User: The target is 4a-hydroxytetrahydrobiopterin dehydratase from Parachlamydia acanthamoebae: MDSQKGIKDLAQNDLSERAVVFQPLSKDQINHLILELGPNWSIDTTFTHIEKQLSFSNYMEGVDLVNWLARQAEEHNHHPDIYLGYKKMTLLLTTHNISALSLADFILAAKIEKYLSEHFN

The starting design is an 88-residue minibinder: QKSKEEEEEEVKKIKERFEKGLEKIRERYRKGGGGDDLLDVLVMKLVIKLEMEKAENIEDPELRKELVEFLQEVFAEAEEIEEKAKAQ

Predicted structure:
């Protein structure tokens, strides 16, 4: 199954439903989405952002991920905060203009998890 | 490495969770929920897609097929609910 087709279909509805993708999520909705992303994502106590910490076996793995993330951010006009250090990375996802988590944050997180499973397993 | 018994229990729990979640959405739609129903359905569709990706890691091929087919059916129903919510 091409998992990107399902996500692309959601984004393709955007021109009339863009506000829905960027609406604040309820705590119940966030909890369902976090359960599916797995234990590698943490959430703050105010439910406004999710965070993932990564370690790499070499420096270029982090640079490759930054480049891939940049292409995703430009394609979807939704940009993560990326903190790249020596063979480490912290990703922080939030929807700044609503000071909350939206479905767009979780769509990006799901794409990151797919990238990681394809390149680092 | 998971045993077949562990994978059987995992599949059962996943199916129960999605049946319960879908029933909540059906009930809310019957009561005329409006825009909140659409967001709930979109969230459900993404959760289903994430679970489909995880299902590919199930080692038992019959359990993997069973779960994927179930998730496809739930996704199709979520799409039907989404279409009805947009029409309101």
């Amino acid at each position: 199954m091409d998992s990107q087709k399902g996500i692309k279909d959601l984004a393709q509805n955007d021109l009339s439903e863009r506000a829905v993708v960027f609406q604040p999520l309820s705590k119940d909705q966030i909890n369902h989405l976090i359960l599916e992303l797995g234990p590698n994502w943490s959430i703050d106590t105010t439910f406004t952002h999710i965070e993932k910490q990564l370690s790499f076996s070499n420096y270029m793995e982090g640079v490759d991920l930054v480049n891939w993330l940049a292409r995703q951010a430009e394609e979807h006009n939704h940009h993560p905060d990326i903190y790249l250090g020596y063979k480490k990375m912290t990703l922080l996802l939030t929807t700044h203009n609503i000071s909350a988590l939206s479905l767009a944050d979780f769509i990006l997180a799901a794409k990151i998890e797919k990238y990681l499973s394809e390149h680092f397993n | 490495q998971k045993s077949k018994e562990e994978e059987e229990e995992e599949v059962k729990k996943i199916k129960e969770r999605f049946e319960k979640g879908l029933e909540k959405i059906r009930e809310r739609y019957r009561k005329g929920g409006g825009g909140d129903d659409l967001l709930d359905v979109l969230v459900m569709k993404l959760v289903i897609k994430l679970e489909m990706e995880k299902a590919e890691n199930i080692e038992d091929p019959e359990l993997r097929k069973e779960l994927v087919e179930f998730l496809q059916e739930v996704f199709a129903e979520a799409e039907e609910i989404e279409e009805k919510a947009k029409a309101q």

How does it sit on the target?

Advisor: Every structure and outcome here is a computational prediction, and none comes from an assay. The binder's second helix makes most of the contact. Its Leu39, Leu42, Val43, Leu46, Val47 and Leu50 cover a largely hydrophobic target surface that includes Val20, Leu25, Leu33, Phe106, Ile107 and Ala110. Binder Asp40 hydrogen-bonds to target Gln29. Binder Arg17 and Lys54 form salt bridges with target Glu36, which also has binder Glu51 nearby. On the third helix, binder Lys86 pairs with target Glu17.

User: The first step is p.Arg17Glu, in the binder's first helix, where the arginine pairs with target Glu36. Is it worth pursuing for binding?

Advisor: No, it is predicted to bind far worse, with no reliable pose. Reversing the charge probably turns attraction to Glu36 into repulsion. The starting design remains the baseline, the best so far, on which each mutation is made.

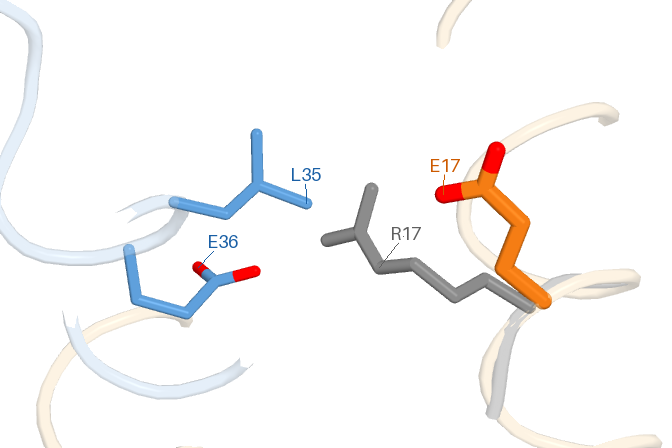
p.Arg17Glu laid onto the earlier pose near target Leu35 and Glu36, with the old side chain gray, the new one orange and target residues blue. In every panel, a dashed line is a polar contact in that particular model; a bond that most other predictions lack is treated as absent in the text.

User: Binder Asp40, in the second helix, hydrogen-bonds to target Gln29. In a word or two, what does p.Asp40Ala do to binding?

Advisor: Steep predicted decline. The variant finds no dependable placement. Alanine's methyl group cannot make that hydrogen bond, which may help hold this end of the helix in position.

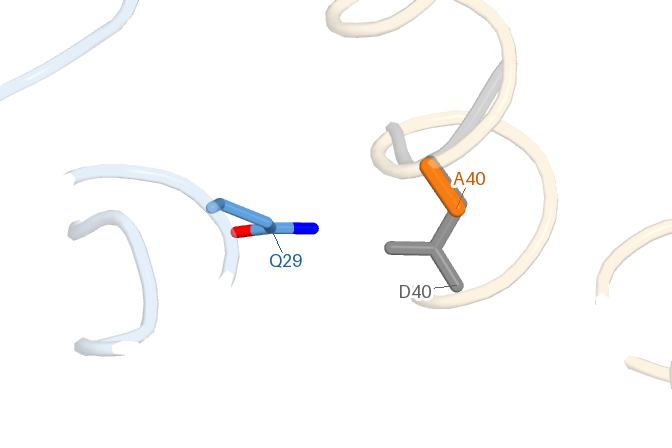
p.Asp40Ala laid onto the earlier pose, with target Gln29.

User: Binder Glu53, further along that helix, only grazes target Ser3. How does p.Glu53Pro fare against the baseline?

Advisor: It fares far worse in the prediction, and its position on the target becomes uncertain. Proline lacks the backbone NH that a helix needs, so it likely distorts the main binding helix.

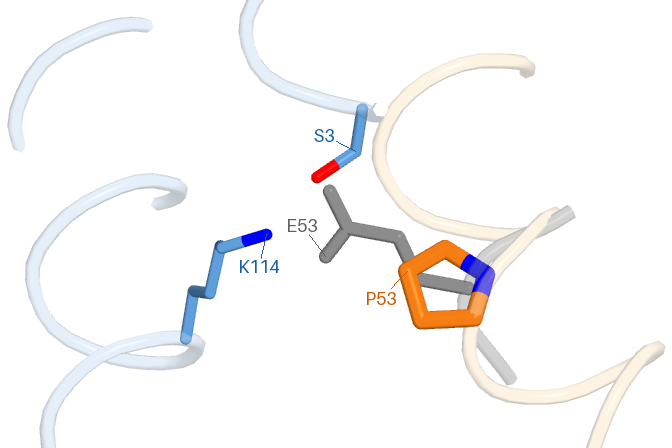
p.Glu53Pro laid onto the earlier pose, with target Ser3 and Lys114.

User: Binder Leu38, early in the second helix, brushes target Val20. Is the design a worse binder after p.Leu38Tyr?

Advisor: Yes, it is expected to bind much worse, and no clear pose emerges. So light a contact hardly explains that, though a bulky ring might crowd the interface edge or the binder's own helices.

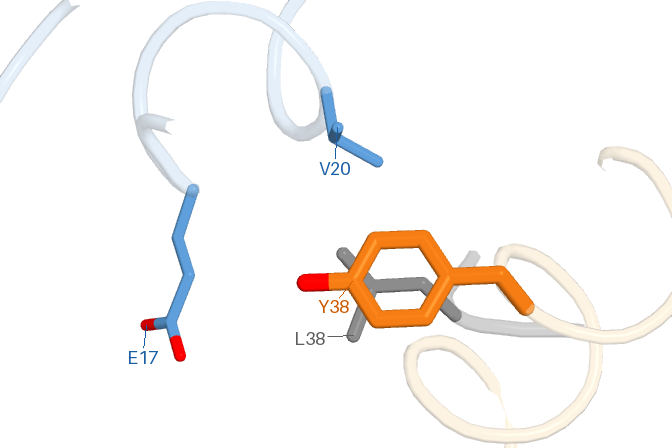
p.Leu38Tyr, with target Glu17 and Val20.

User: Binder Val47, midway along the second helix, rests against target His32, Leu33 and Glu36. Is p.Val47Arg worth pursuing?

Advisor: No, predicted binding is far worse, with no trustworthy arrangement of the complex. Although acidic Glu36 is close, a long, charged side chain probably cannot fit where the compact valine sits against Leu33.

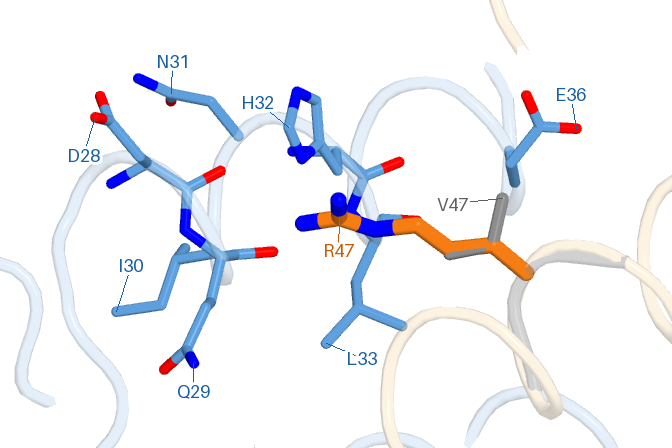
p.Val47Arg laid onto the earlier pose, with target residues including His32, Leu33 and Glu36.

User: Back to binder Glu53 and its faint contact with target Ser3. In a word or two, what follows from p.Glu53Met?

Advisor: Predicted improvement. Met53 lies against target Glu113 and Lys114. Methionine suits a helix, unlike proline, and can probably cover the hydrocarbon stems of those side chains without bringing a negative charge near Glu113. This mutation joins the baseline.

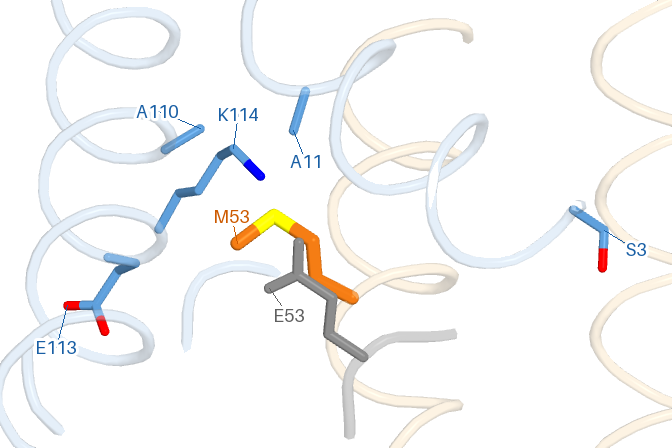
p.Glu53Met, with target residues including Ser3, Glu113 and Lys114.

User: Binder Leu46, in the second helix, nestles among target Leu33, Leu103, Phe106 and Ile107. How does p.Leu46Phe compare with the baseline?

Advisor: It fares worse in the model. Phe46 keeps those partners and reaches target Ala110, but the binder shifts. Binder Leu42 and Val43 gain contact with target Val20 and Leu103, respectively. Meanwhile binder Leu50 loses target Leu37 and Ala110, and binder Met53 loses target Glu113. The larger ring seems to pry the later part of the helix away, so Leu46 stays.

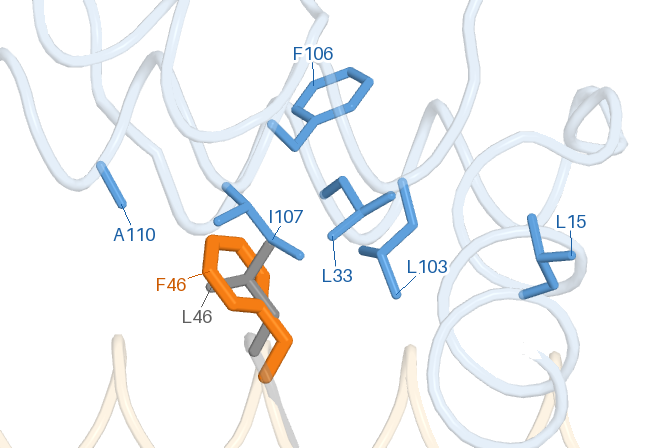
p.Leu46Phe, with target residues including Leu33, Leu103, Phe106, Ile107 and Ala110.

User: In the current baseline, binder Lys86 on the third helix lies near the like charge of target Arg18. Is the design a worse binder after p.Lys86His?

Advisor: No, it is predicted to bind about the same. The pose moves, and His86 touches and hydrogen-bonds to target Glu17. This peripheral site appears to accept either side chain, and the baseline keeps lysine.

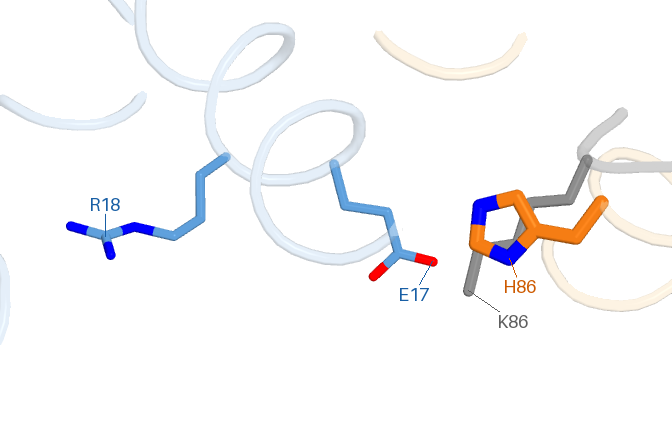
p.Lys86His, with target Glu17 and Arg18.

User: Binder Phe75, also in the third helix, has no consistent contact with the target. Is p.Phe75Leu worth pursuing?

Advisor: No, it is expected to bind far worse, and no convincing pose is found. Target contacts do not explain this. The ring may support the binder's own packing in a way that the smaller leucine cannot.

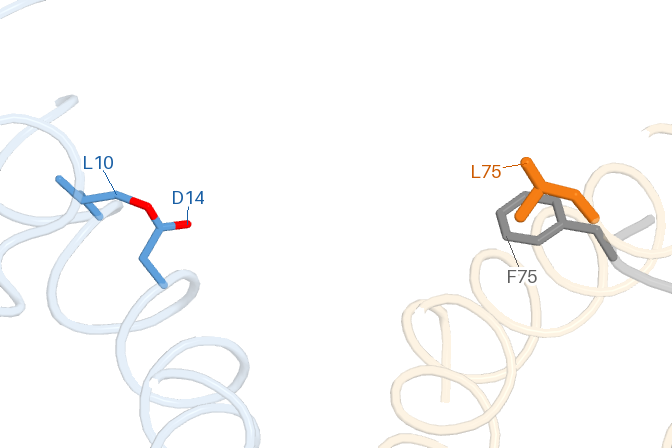
p.Phe75Leu, with target Leu10 and Asp14.

User: Binder Arg17 still forms its salt bridge with target Glu36. Briefly, what is the consequence of p.Arg17Tyr?

Advisor: Large predicted decline. The binder has no well-defined placement. Since neutral tyrosine and acidic glutamate both do badly here, losing arginine's long, positive side chain is the likely common cause.

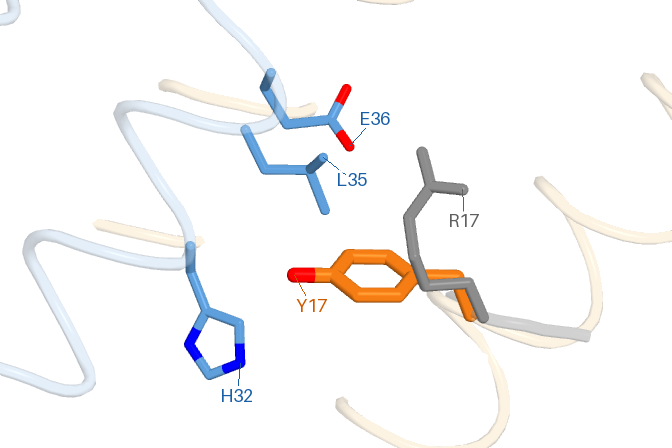
p.Arg17Tyr laid onto the earlier pose, with target His32, Leu35 and Glu36.

User: Its neighbor in the first helix, binder Phe18, makes only glancing contact with target Glu36. How does p.Phe18Lys fare?

Advisor: Far worse than the baseline, by prediction, with the pose left unresolved. Lysine might seem a good partner for Glu36, but it replaces a hydrophobic ring that may help hold the binder's helices together.

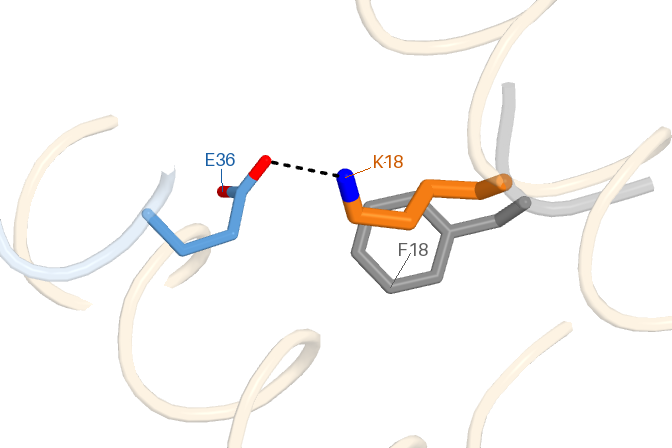
p.Phe18Lys, with target Glu36.

User: Returning to binder Phe75, which lacks a lasting target contact, is the design a worse binder after p.Phe75Tyr?

Advisor: Yes, it is predicted to bind worse, though the drop is smaller than with leucine. Tyr75 makes no lasting target contact either, so the cause is unclear. Keeping the ring may preserve some internal packing, while the added hydroxyl fits poorly.

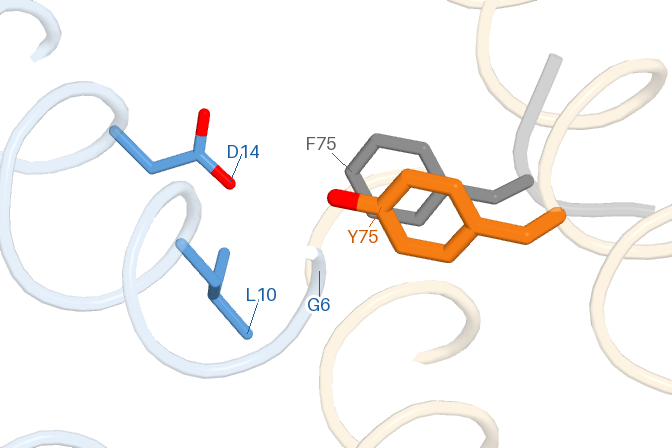
p.Phe75Tyr, with target Gly6, Leu10 and Asp14.

User: Binder Met52 is on the second helix but has no regular partner on the target. Is p.Met52Asn worth pursuing?

Advisor: No, computed binding is far worse, and the variant does not settle into a credible pose. No lost target contact accounts for it. Asparagine is short, polar and less suited to helices, so it may destabilize the binding helix.

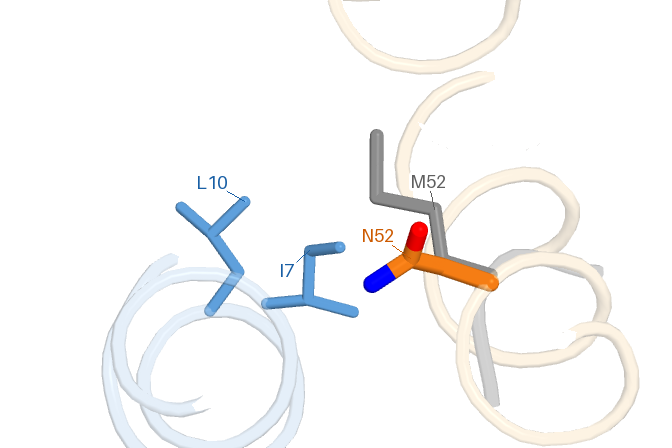
p.Met52Asn laid onto the earlier pose, with target Ile7 and Leu10.

User: Binder Glu56, near the end of that helix, likewise has no persistent target contact. In a word or two, what does p.Glu56Asn do?

Advisor: Predicted decline. Asn56 gains no stable partner, and binder Val47 loses its contact with target His32. The effect looks indirect, perhaps arising from a less stable helix end.

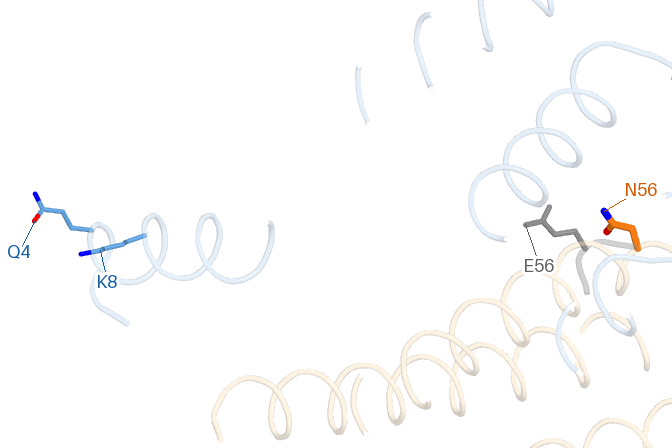
p.Glu56Asn, with target Gln4 and Lys8.

User: Binder Lys54, in the second helix, forms a salt bridge with target Glu36. How does p.Lys54Glu fare against the baseline?

Advisor: It fares much worse in the prediction. The binder adopts a different pose, in which Glu54 just skims target Gln29. Another negative charge beside Glu36, with binder Glu51 already there, probably makes the original arrangement unfavorable.

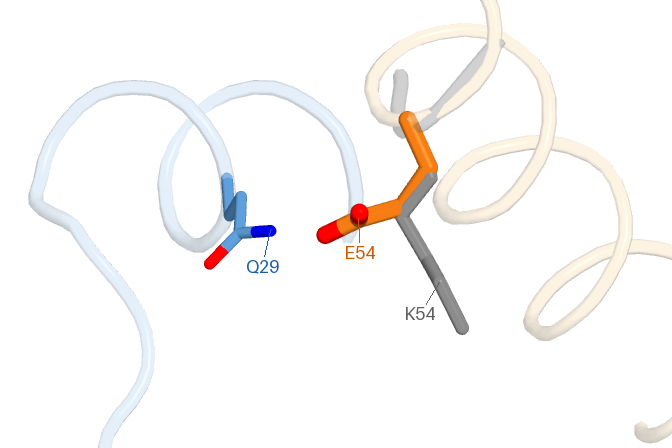
p.Lys54Glu with the old binder laid onto the new pose, showing target Gln29.

User: Binder Glu51, a turn earlier in that helix, lies against target Glu36, which carries the same charge. Is the design a worse binder after p.Glu51Arg?

Advisor: No, it is predicted to bind far better. Arg51 keeps the contact with Glu36 and forms a salt bridge to it. Replacing repulsion with attraction is the likely reason for the gain. The baseline now carries Arg51 along with Met53.

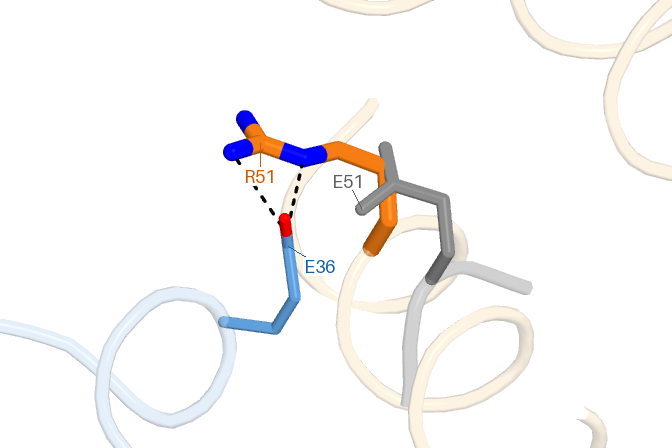
p.Glu51Arg, with target Glu36.

User: With binder Arg51 resting on target Glu36 and pairing with its charge, is p.Arg51His worth pursuing?

Advisor: No, it is expected to bind far worse than the new baseline. His51 still touches Glu36 and hydrogen-bonds to it, but the salt bridge is gone. Binder Arg17 also loses its contact with target Leu35, as does binder Phe18 with target Glu36. A shorter, mostly neutral side chain apparently cannot substitute for arginine here.

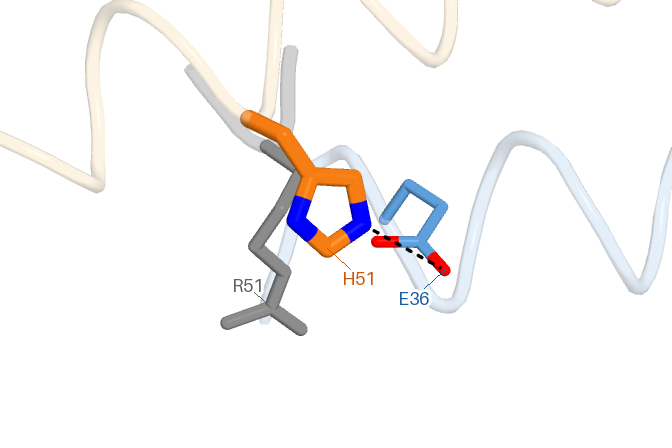
p.Arg51His, with target Glu36.

User: Which design is best overall?

Advisor: The one carrying p.Glu51Arg and p.Glu53Met, which is predicted to bind far better than the start and has a confidently modelled interface. Its sequence is: QKSKEEEEEEVKKIKERFEKGLEKIRERYRKGGGGDDLLDVLVMKLVIKLRMMKAENIEDPELRKELVEFLQEVFAEAEEIEEKAKAQ

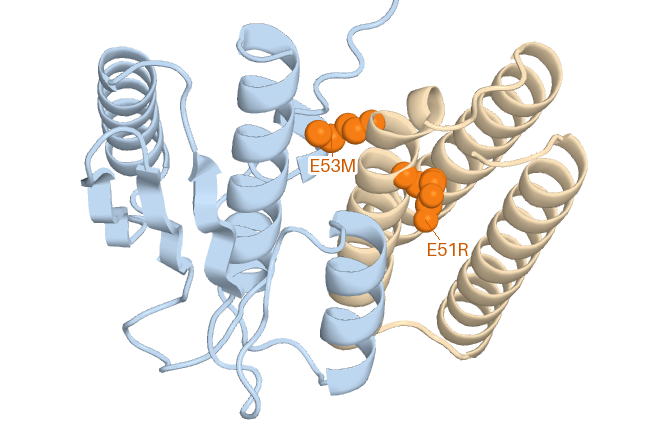
The final complex, with the target pale blue, the binder pale orange and the side chains that differ from the start as orange spheres.

User: What does this target want from a binder?

Advisor: The predictions favor a helix that lays aliphatic side chains along the target's hydrophobic surface. Binder Leu39 covers target Val20, Leu25 and Leu103, while binder Val43 and Val47 meet target Leu33. Binder Leu46 fits among target Leu33, Leu103, Phe106 and Ile107, and binder Leu50 reaches target Leu37 and Ala110. Methionine at binder position 53 extends this face to target Glu113 and Lys114.

They also favor long, positive side chains around target Glu36. In the best design, binder Arg17 and Arg51 form salt bridges with it, and binder Lys54 hydrogen-bonds to its backbone. Binder Asp40 supplies a hydrogen bond to target Gln29, while position 86, near target Glu17, accepts lysine or histidine.

They disfavor acidic residues facing Glu36, replacing either of those arginines with a neutral ring, extra bulk at binder positions 38, 46 and 47, and proline in the binding helix. They also favor keeping binder Phe18, Met52, Glu56 and Phe75, which touch the target little or not at all but may maintain the shape that presents the binding face.